Designing a minibinder against a gammaproteobacterial DNA methyltransferase repair protein

This site posed the problem of gripping a surface rich in small side chains. Its alanines and serines offered little depth for burying a hydrophobic group, and the arginine and aromatic rings among them called for charged, polar and nonpolar partners in a confined space. The target was methylated-DNA--[protein]-cysteine S-methyltransferase from Gammaproteobacteria, and the binder had 69 residues. All structures and binding effects here were computed, not measured, and could be mistaken.

Target sequence: MNITISQNNTGKPDSQIRFTTGACQLGWLLVATKPSGICAIALGDDPDNLTTGFQNKFPDAKYIDSAPEFEHIFATLRKFIDMPEQGLALTLDTGGTPFQQRVWQALREIPVGATASYSDIARRIGSPNSARAVASACAANPLAIAIPCHRVLSIDGKLSGYRWGLERKAALLRREEMQHKSETPRQ

Starting binder: MSDDFESFLEEYIAKRYPELARQAGGSSEDEYEIEALNLLGDDLEEAQGVDPEDYDAMEAFLRAWRASQ

In silico complex, binder last:
Amino acid sequence: MNITISQNNTGKPDSQIRFTTGACQLGWLLVATKPSGICAIALGDDPDNLTTGFQNKFPDAKYIDSAPEFEHIFATLRKFIDMPEQGLALTLDTGGTPFQQRVWQALREIPVGATASYSDIARRIGSPNSARAVASACAANPLAIAIPCHRVLSIDGKLSGYRWGLERKAALLRREEMQHKSETPRQ
Amino acid sequence: MSDDFESFLEEYIAKRYPELARQAGGSSEDEYEIEALNLLGDDLEEAQGVDPEDYDAMEAFLRAWRASQ
Repeated sequence: MNITISQNNTGKPDSQIRFTTGACQLGWLLVATKPSGICAIALGDDPDNLTTGFQNKFPDAKYIDSAPEFEHIFATLRKFIDMPEQGLALTLDTGGTPFQQRVWQALREIPVGATASYSDIARRIGSPNSARAVASACAANPLAIAIPCHRVLSIDGKLSGYRWGLERKAALLRREEMQHKSETPRQ
Repeated sequence: MSDDFESFLEEYIAKRYPELARQAGGSSEDEYEIEALNLLGDDLEEAQGVDPEDYDAMEAFLRAWRASQ
């Protein structure tokens, strides 16, 4: 992972990270912010496990117990989970290597209700033999749902992995398929 | 991505494919990563008869390899 956070400890850059958890339709969200934008979104079943896992990776990040600024972010993310075609009006700071950023941008271009294989993404970014590296970049995704790595499947259509659990991947795909079918049949 | 995965991959490549490890300073980081993961995937396919686009399968293979060292 090469969000700006993961590469720089000089001057304690993760000391600018604020984070907290909140409930959502898929369990619990963890959201982390920097002055430049949202730098982490994670999903899990237990807010304490999410908090502990994030704090272990970013020891100087500041847990925020109660924060109005996060209320807007959580409300926006919960609405986005239900209605992803409306877009996400939040400032994101993905970080990452140049390769990761190319992959993550290509993921964001997969339409709601569509999927792509890792090989499809490799071709779209101009590196057709990089499907395994694309899979690695998907696993390194710092922003659940906002960077839609859940829309990438193996070539045979299997749900091959998801950083936040295959059941959540399946649930996201089902929600998006139902929304897509509602939008498509207009005459 | 697991921090262990990247560390195990570097260790694996240094041991099994030392020519690639020596070339890393002359190539872009992207090209090294792509080639390393393709070699790992080829070895996984040879060992298990599958062509993995699955990060979890590659990670499991690396962990099993590391444990056997």

At the start, the binder's third helix lay against target F99 and the stretch from N129 to A133. The following loop and fourth helix reached target Y118, S136 and A139.

Round 1. E53T, in the loop after the binder's third helix, left predicted affinity about level. The glutamate had rested on target Y118 and hydrogen-bonded to S119. Threonine gave up that bond but touched target A131 and R132 as well as Y118, perhaps an even trade. The starting binder remained the working design.

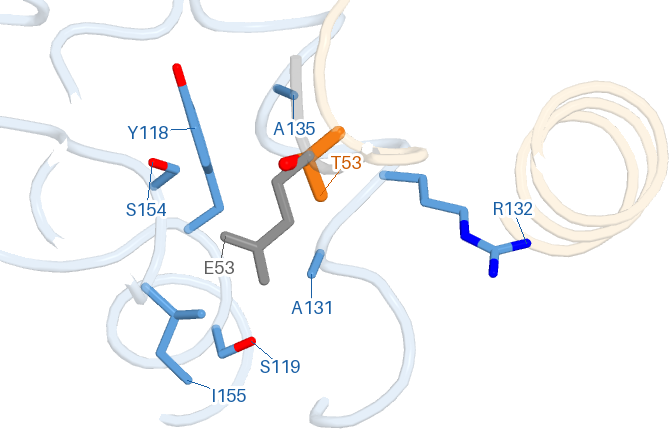
E53T near target Y118, S119, A131 and R132, with the old side chain gray, the new one orange and target residues blue. The close-ups each come from a single predicted structure, whose polar contacts are dashed; some don't hold up in repeat predictions, and the text doesn't count them.

Round 2. N38P, in the third helix, gave a poorer predicted binder. The asparagine had hydrogen-bonded to the backbone of target N129, and its own backbone had bonded to target R132. The variant could not be placed reliably and was dropped. Proline has no side-chain amide and tends to distort helices, either of which could have mattered.

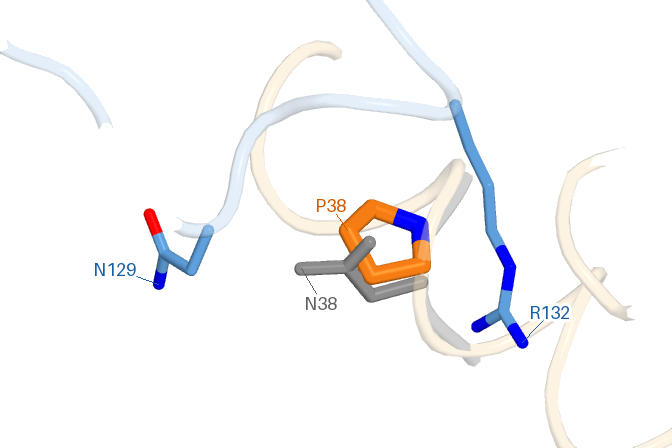
N38P, laid onto the earlier pose, beside target N129 and R132.

Round 3. M1S, at the binder's N-terminus, was predicted to be harmless. Methionine had lain against target A139 and A140, whereas serine made no lasting contact. That terminal packing apparently contributed little, and the working design stayed as it was.

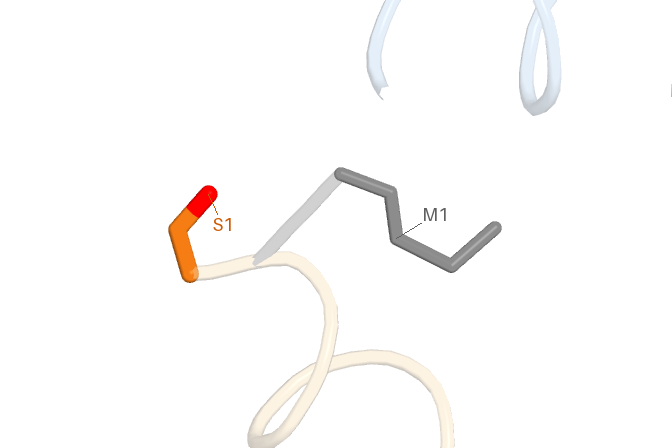
M1S, with the old binder laid onto the new pose and no target residue close enough to draw.

Round 4. N38S in the third helix and E53Y in the loop together came out behind in the prediction and were discarded. No dependable pose emerged. Serine may have been too short to replace the asparagine's bond to target N129, or tyrosine too bulky for the glutamate's place beside target Y118. The effects could not be separated.

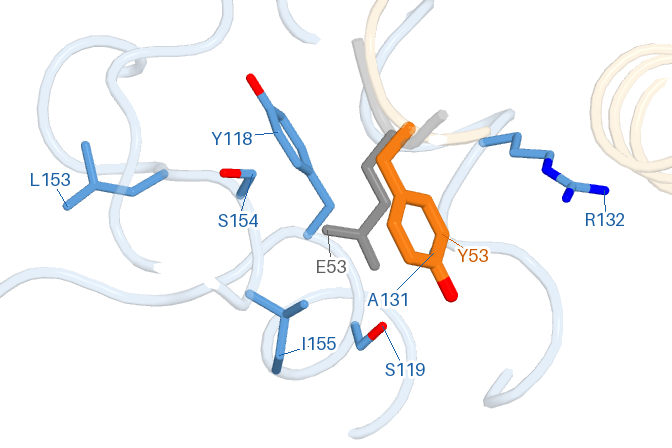
E53Y, laid onto the earlier pose, near target Y118, S119 and R132.

Round 5. With D54E, in the same loop, predicted affinity fell. The aspartate had only grazed target S160, and the variant's placement was uncertain. So faint a contact did not explain the cost of one extra methylene, and aspartate was retained.

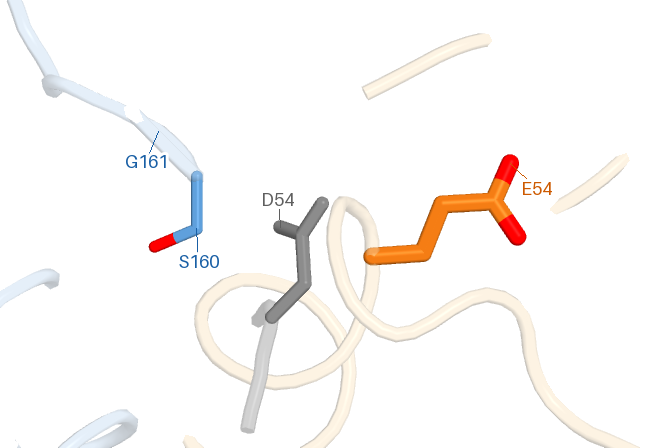
D54E, laid onto the earlier pose, near target S160 and G161.

Round 6. Y55M, in the fourth helix, had a large positive predicted effect. Tyrosine had covered target S136 and A139; methionine kept both and reached A135. Binder D3 also gained a salt bridge to target K57. A flexible nonpolar chain probably fitted these small residues more closely than a rigid ring. The mutation entered the working design.

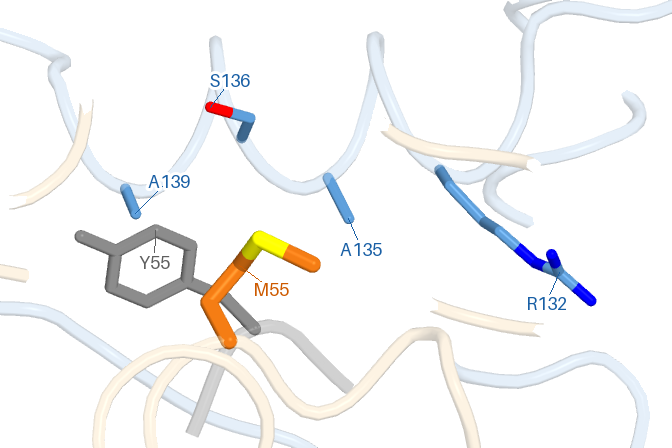
Y55M against target A135, S136 and A139.

Round 7. E33Y, in the third helix, made no clear difference to predicted affinity. Glutamate and tyrosine alike only brushed target S136, so the ring seemed to have found nothing to hold. It was not adopted.

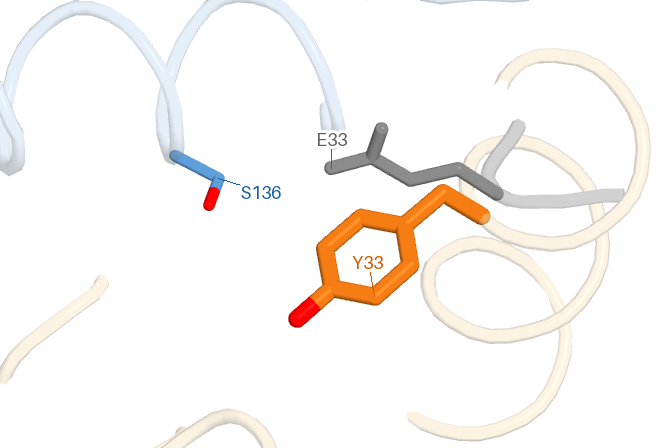
E33Y beside target S136.

Round 8. I34Y and G41L, both in the third helix, made a much poorer predicted binder and were set aside. Isoleucine had sat on target S130, and glycine had lain just within reach of target R132. The variant had no trustworthy pose. Added bulk may have held the helix off the surface, though neither mutation could be singled out.

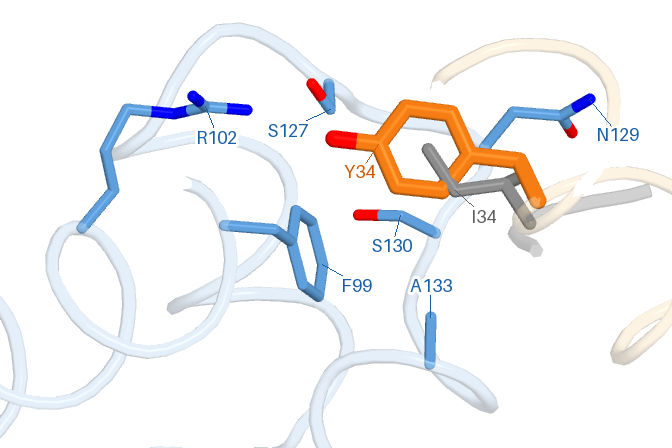
I34Y, laid onto the earlier pose, near target F99, N129, S130 and A133.

Round 9. M1L, at the N-terminus, was predicted to be harmful and was not kept. Methionine by then touched target S136 and A139, while leucine reached only A139. Elsewhere, binder I34 met target A133 and binder E45 paired with target R132. Since serine had been tolerated here on the earlier design, lost packing alone was an unconvincing explanation.

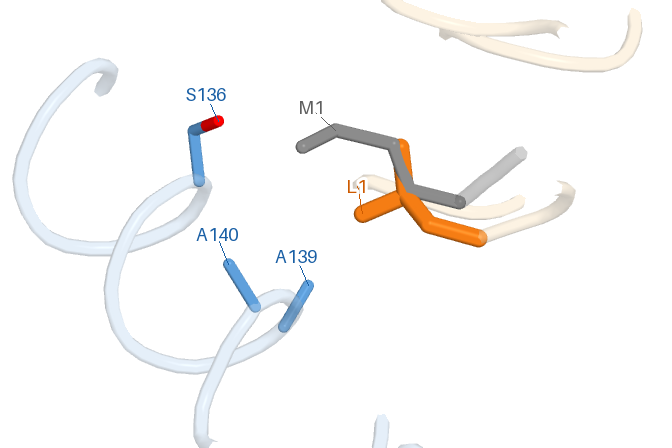
M1L near target S136, A139 and A140.

Round 10. D30Q in the third helix and E53M in the loop together raised predicted affinity, and both joined the working design. Glutamine stayed against target F99 and replaced the aspartate's salt bridge to target R102 with a hydrogen bond. Methionine extended the glutamate's contact with target Y118 to A131, R132 and A135. Binder E45 gained a salt bridge to target R132, and binder D51 a hydrogen bond to target S160. Fuller nonpolar coverage was a plausible cause, but neither mutation was tested alone.

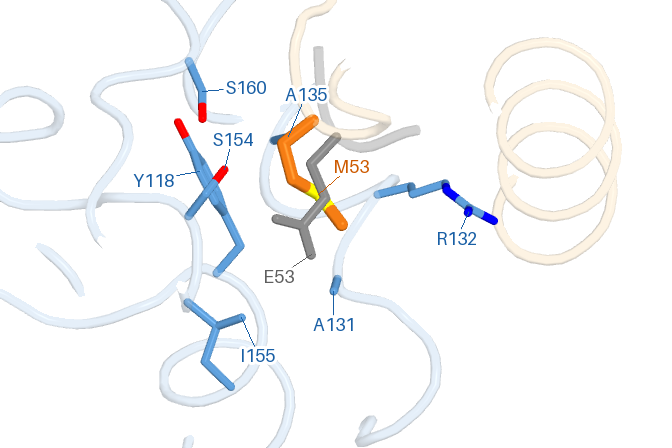
E53M among target Y118, A131, R132 and A135.

Round 11. E33D and L37M, both in the third helix, came out far behind in the prediction. Aspartate skimmed target A133, where glutamate had held no stable contact. Methionine kept the leucine's packing on target R132 and A133 and added S136, while binder I34 reached target F99. These added contacts did not account for the decline, although aspartate's low helix propensity or the loss of leucine's shape might have. The pair was dropped.

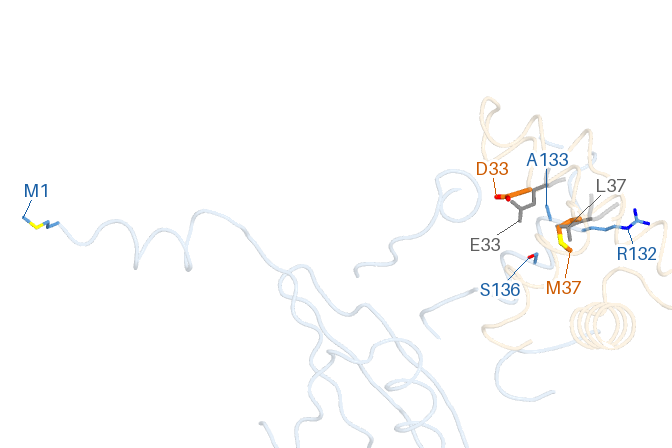
L37M and E33D near target R132, A133 and S136.

Round 12. E33Y, tried on the current working design, was predicted to be helpful and was carried forward. Where glutamate had been unengaged, tyrosine packed against target I5 and S136 and hydrogen-bonded to S136. Binder E6 also met target I3 and I5, while hydrogen bonds from binder Q30 to target R102 and from binder D51 to target S154 disappeared. The contrast with round 7 suggested that D30Q, E53M or both had altered the fit enough for the ring to engage.

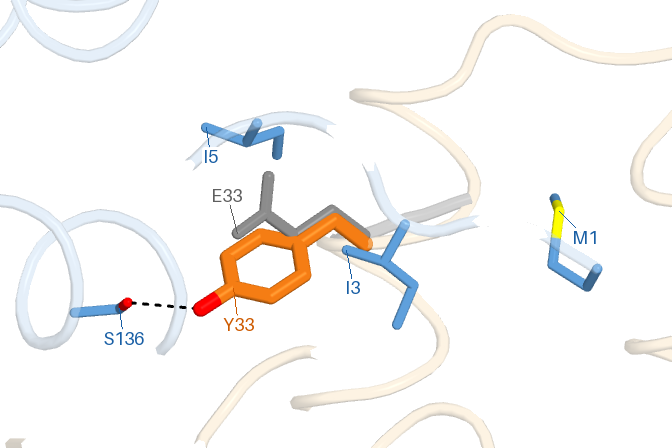
E33Y near target I3, I5 and S136.

Round 13. The predicted effect of E29A, in the third helix, was neutral. A hydrogen bond to target T4 gave way to a glancing contact with target I5. That bond to the target's N-terminal segment appeared dispensable, and the working design was unchanged.

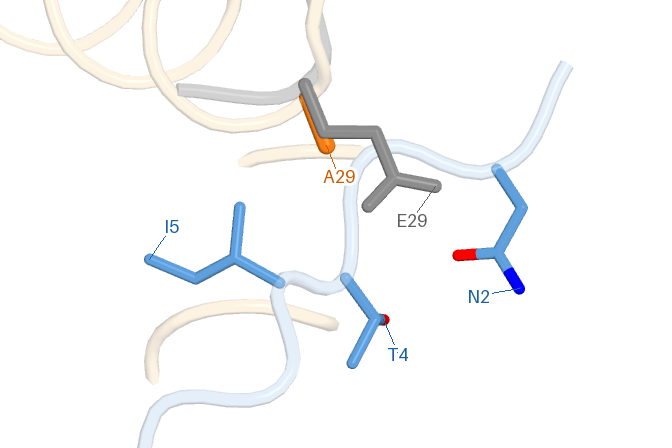
E29A beside target N2, T4 and I5.

Round 14. With G41A, in the third helix, predicted affinity fell sharply, so glycine stayed. Alanine pressed on target R132, which glycine had scarcely touched. Binder E6 lost its contacts with target I5, and binder E10 its bond to the backbone of target N2. Even a methyl group may have crowded the arginine, a reading consistent with the G41L variant in round 8.

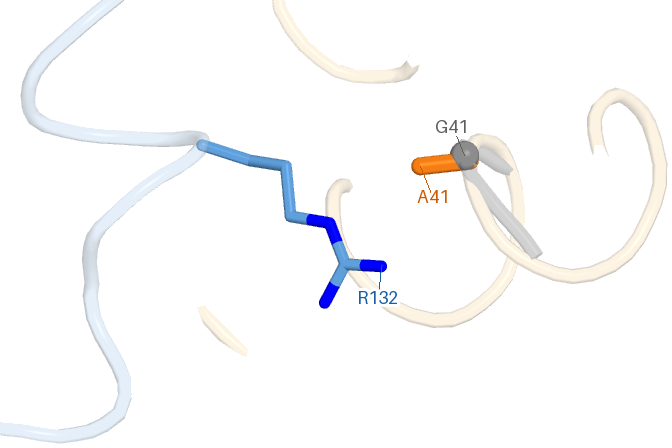
G41A beside target R132.

Round 15. E45A, in the third helix, came out level in the prediction and was not taken up. Alanine abandoned the glutamate's salt bridge to target R132, and binder E6 lost its contacts with target I3 and I5. Binder D42 may have sufficed as the arginine's charge partner. The result also suggested that losing the E6 contacts had not driven the decline in round 14.

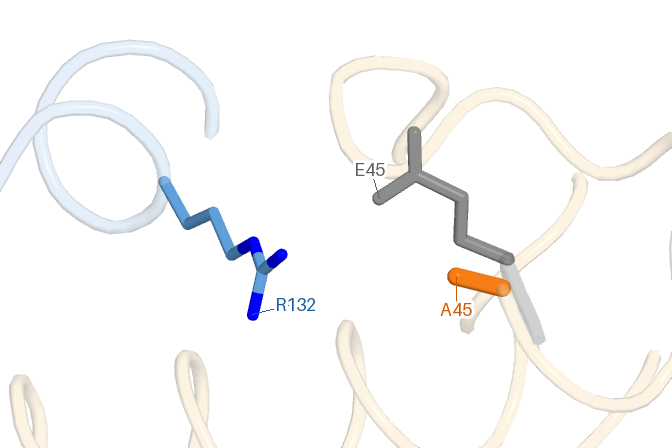
E45A near target R132.

Round 16. P52T, in the loop after the third helix, yielded a better predicted binder and was kept. Proline had only packed against target R132, whereas threonine both packed and hydrogen-bonded to it. Binder N38 gained a further bond to that arginine, and binder D51 settled against target S160. A small polar side chain probably helped satisfy the guanidinium group without crowding it.

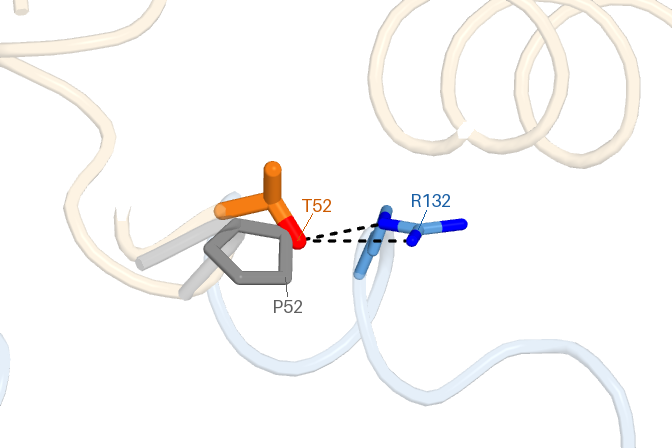
P52T beside target R132.

The best design overall carried D30Q, E33Y, P52T, E53M and Y55M. It was a far better predicted binder than the start, with a confidently modelled interface.

Final binder: MSDDFESFLEEYIAKRYPELARQAGGSSEQEYYIEALNLLGDDLEEAQGVDTMDMDAMEAFLRAWRASQ

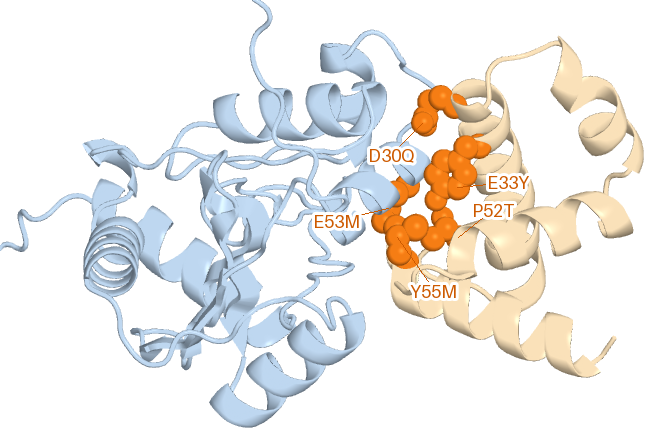
The final complex, with the target pale blue, the binder pale orange and side chains that differ from the start as orange spheres.

The predictions favored a binder built around target R132, with L37 packed against it, N38 and T52 hydrogen-bonding to it, D42 pairing with its charge and glycine at 41 leaving it room. Binder N38 also held the backbone of target N129. On the shallow patch of target A135, S136 and A139, they favored flexible methionine at binder position 55. Methionine at 53, over target Y118, and glutamine at 30, on target F99, were supported only as a pair, and tyrosine at 33 helped at target S136 only once that pair was present.

The side chains of binder E29 and E45 appeared dispensable. The predictions argued against alanine at binder position 41, proline at 38, glutamate at 54 and leucine at 1, and against the pairs N38S with E53Y, I34Y with G41L, and E33D with L37M. A close fit around the target's arginine seemed to matter more than simply adding contacts.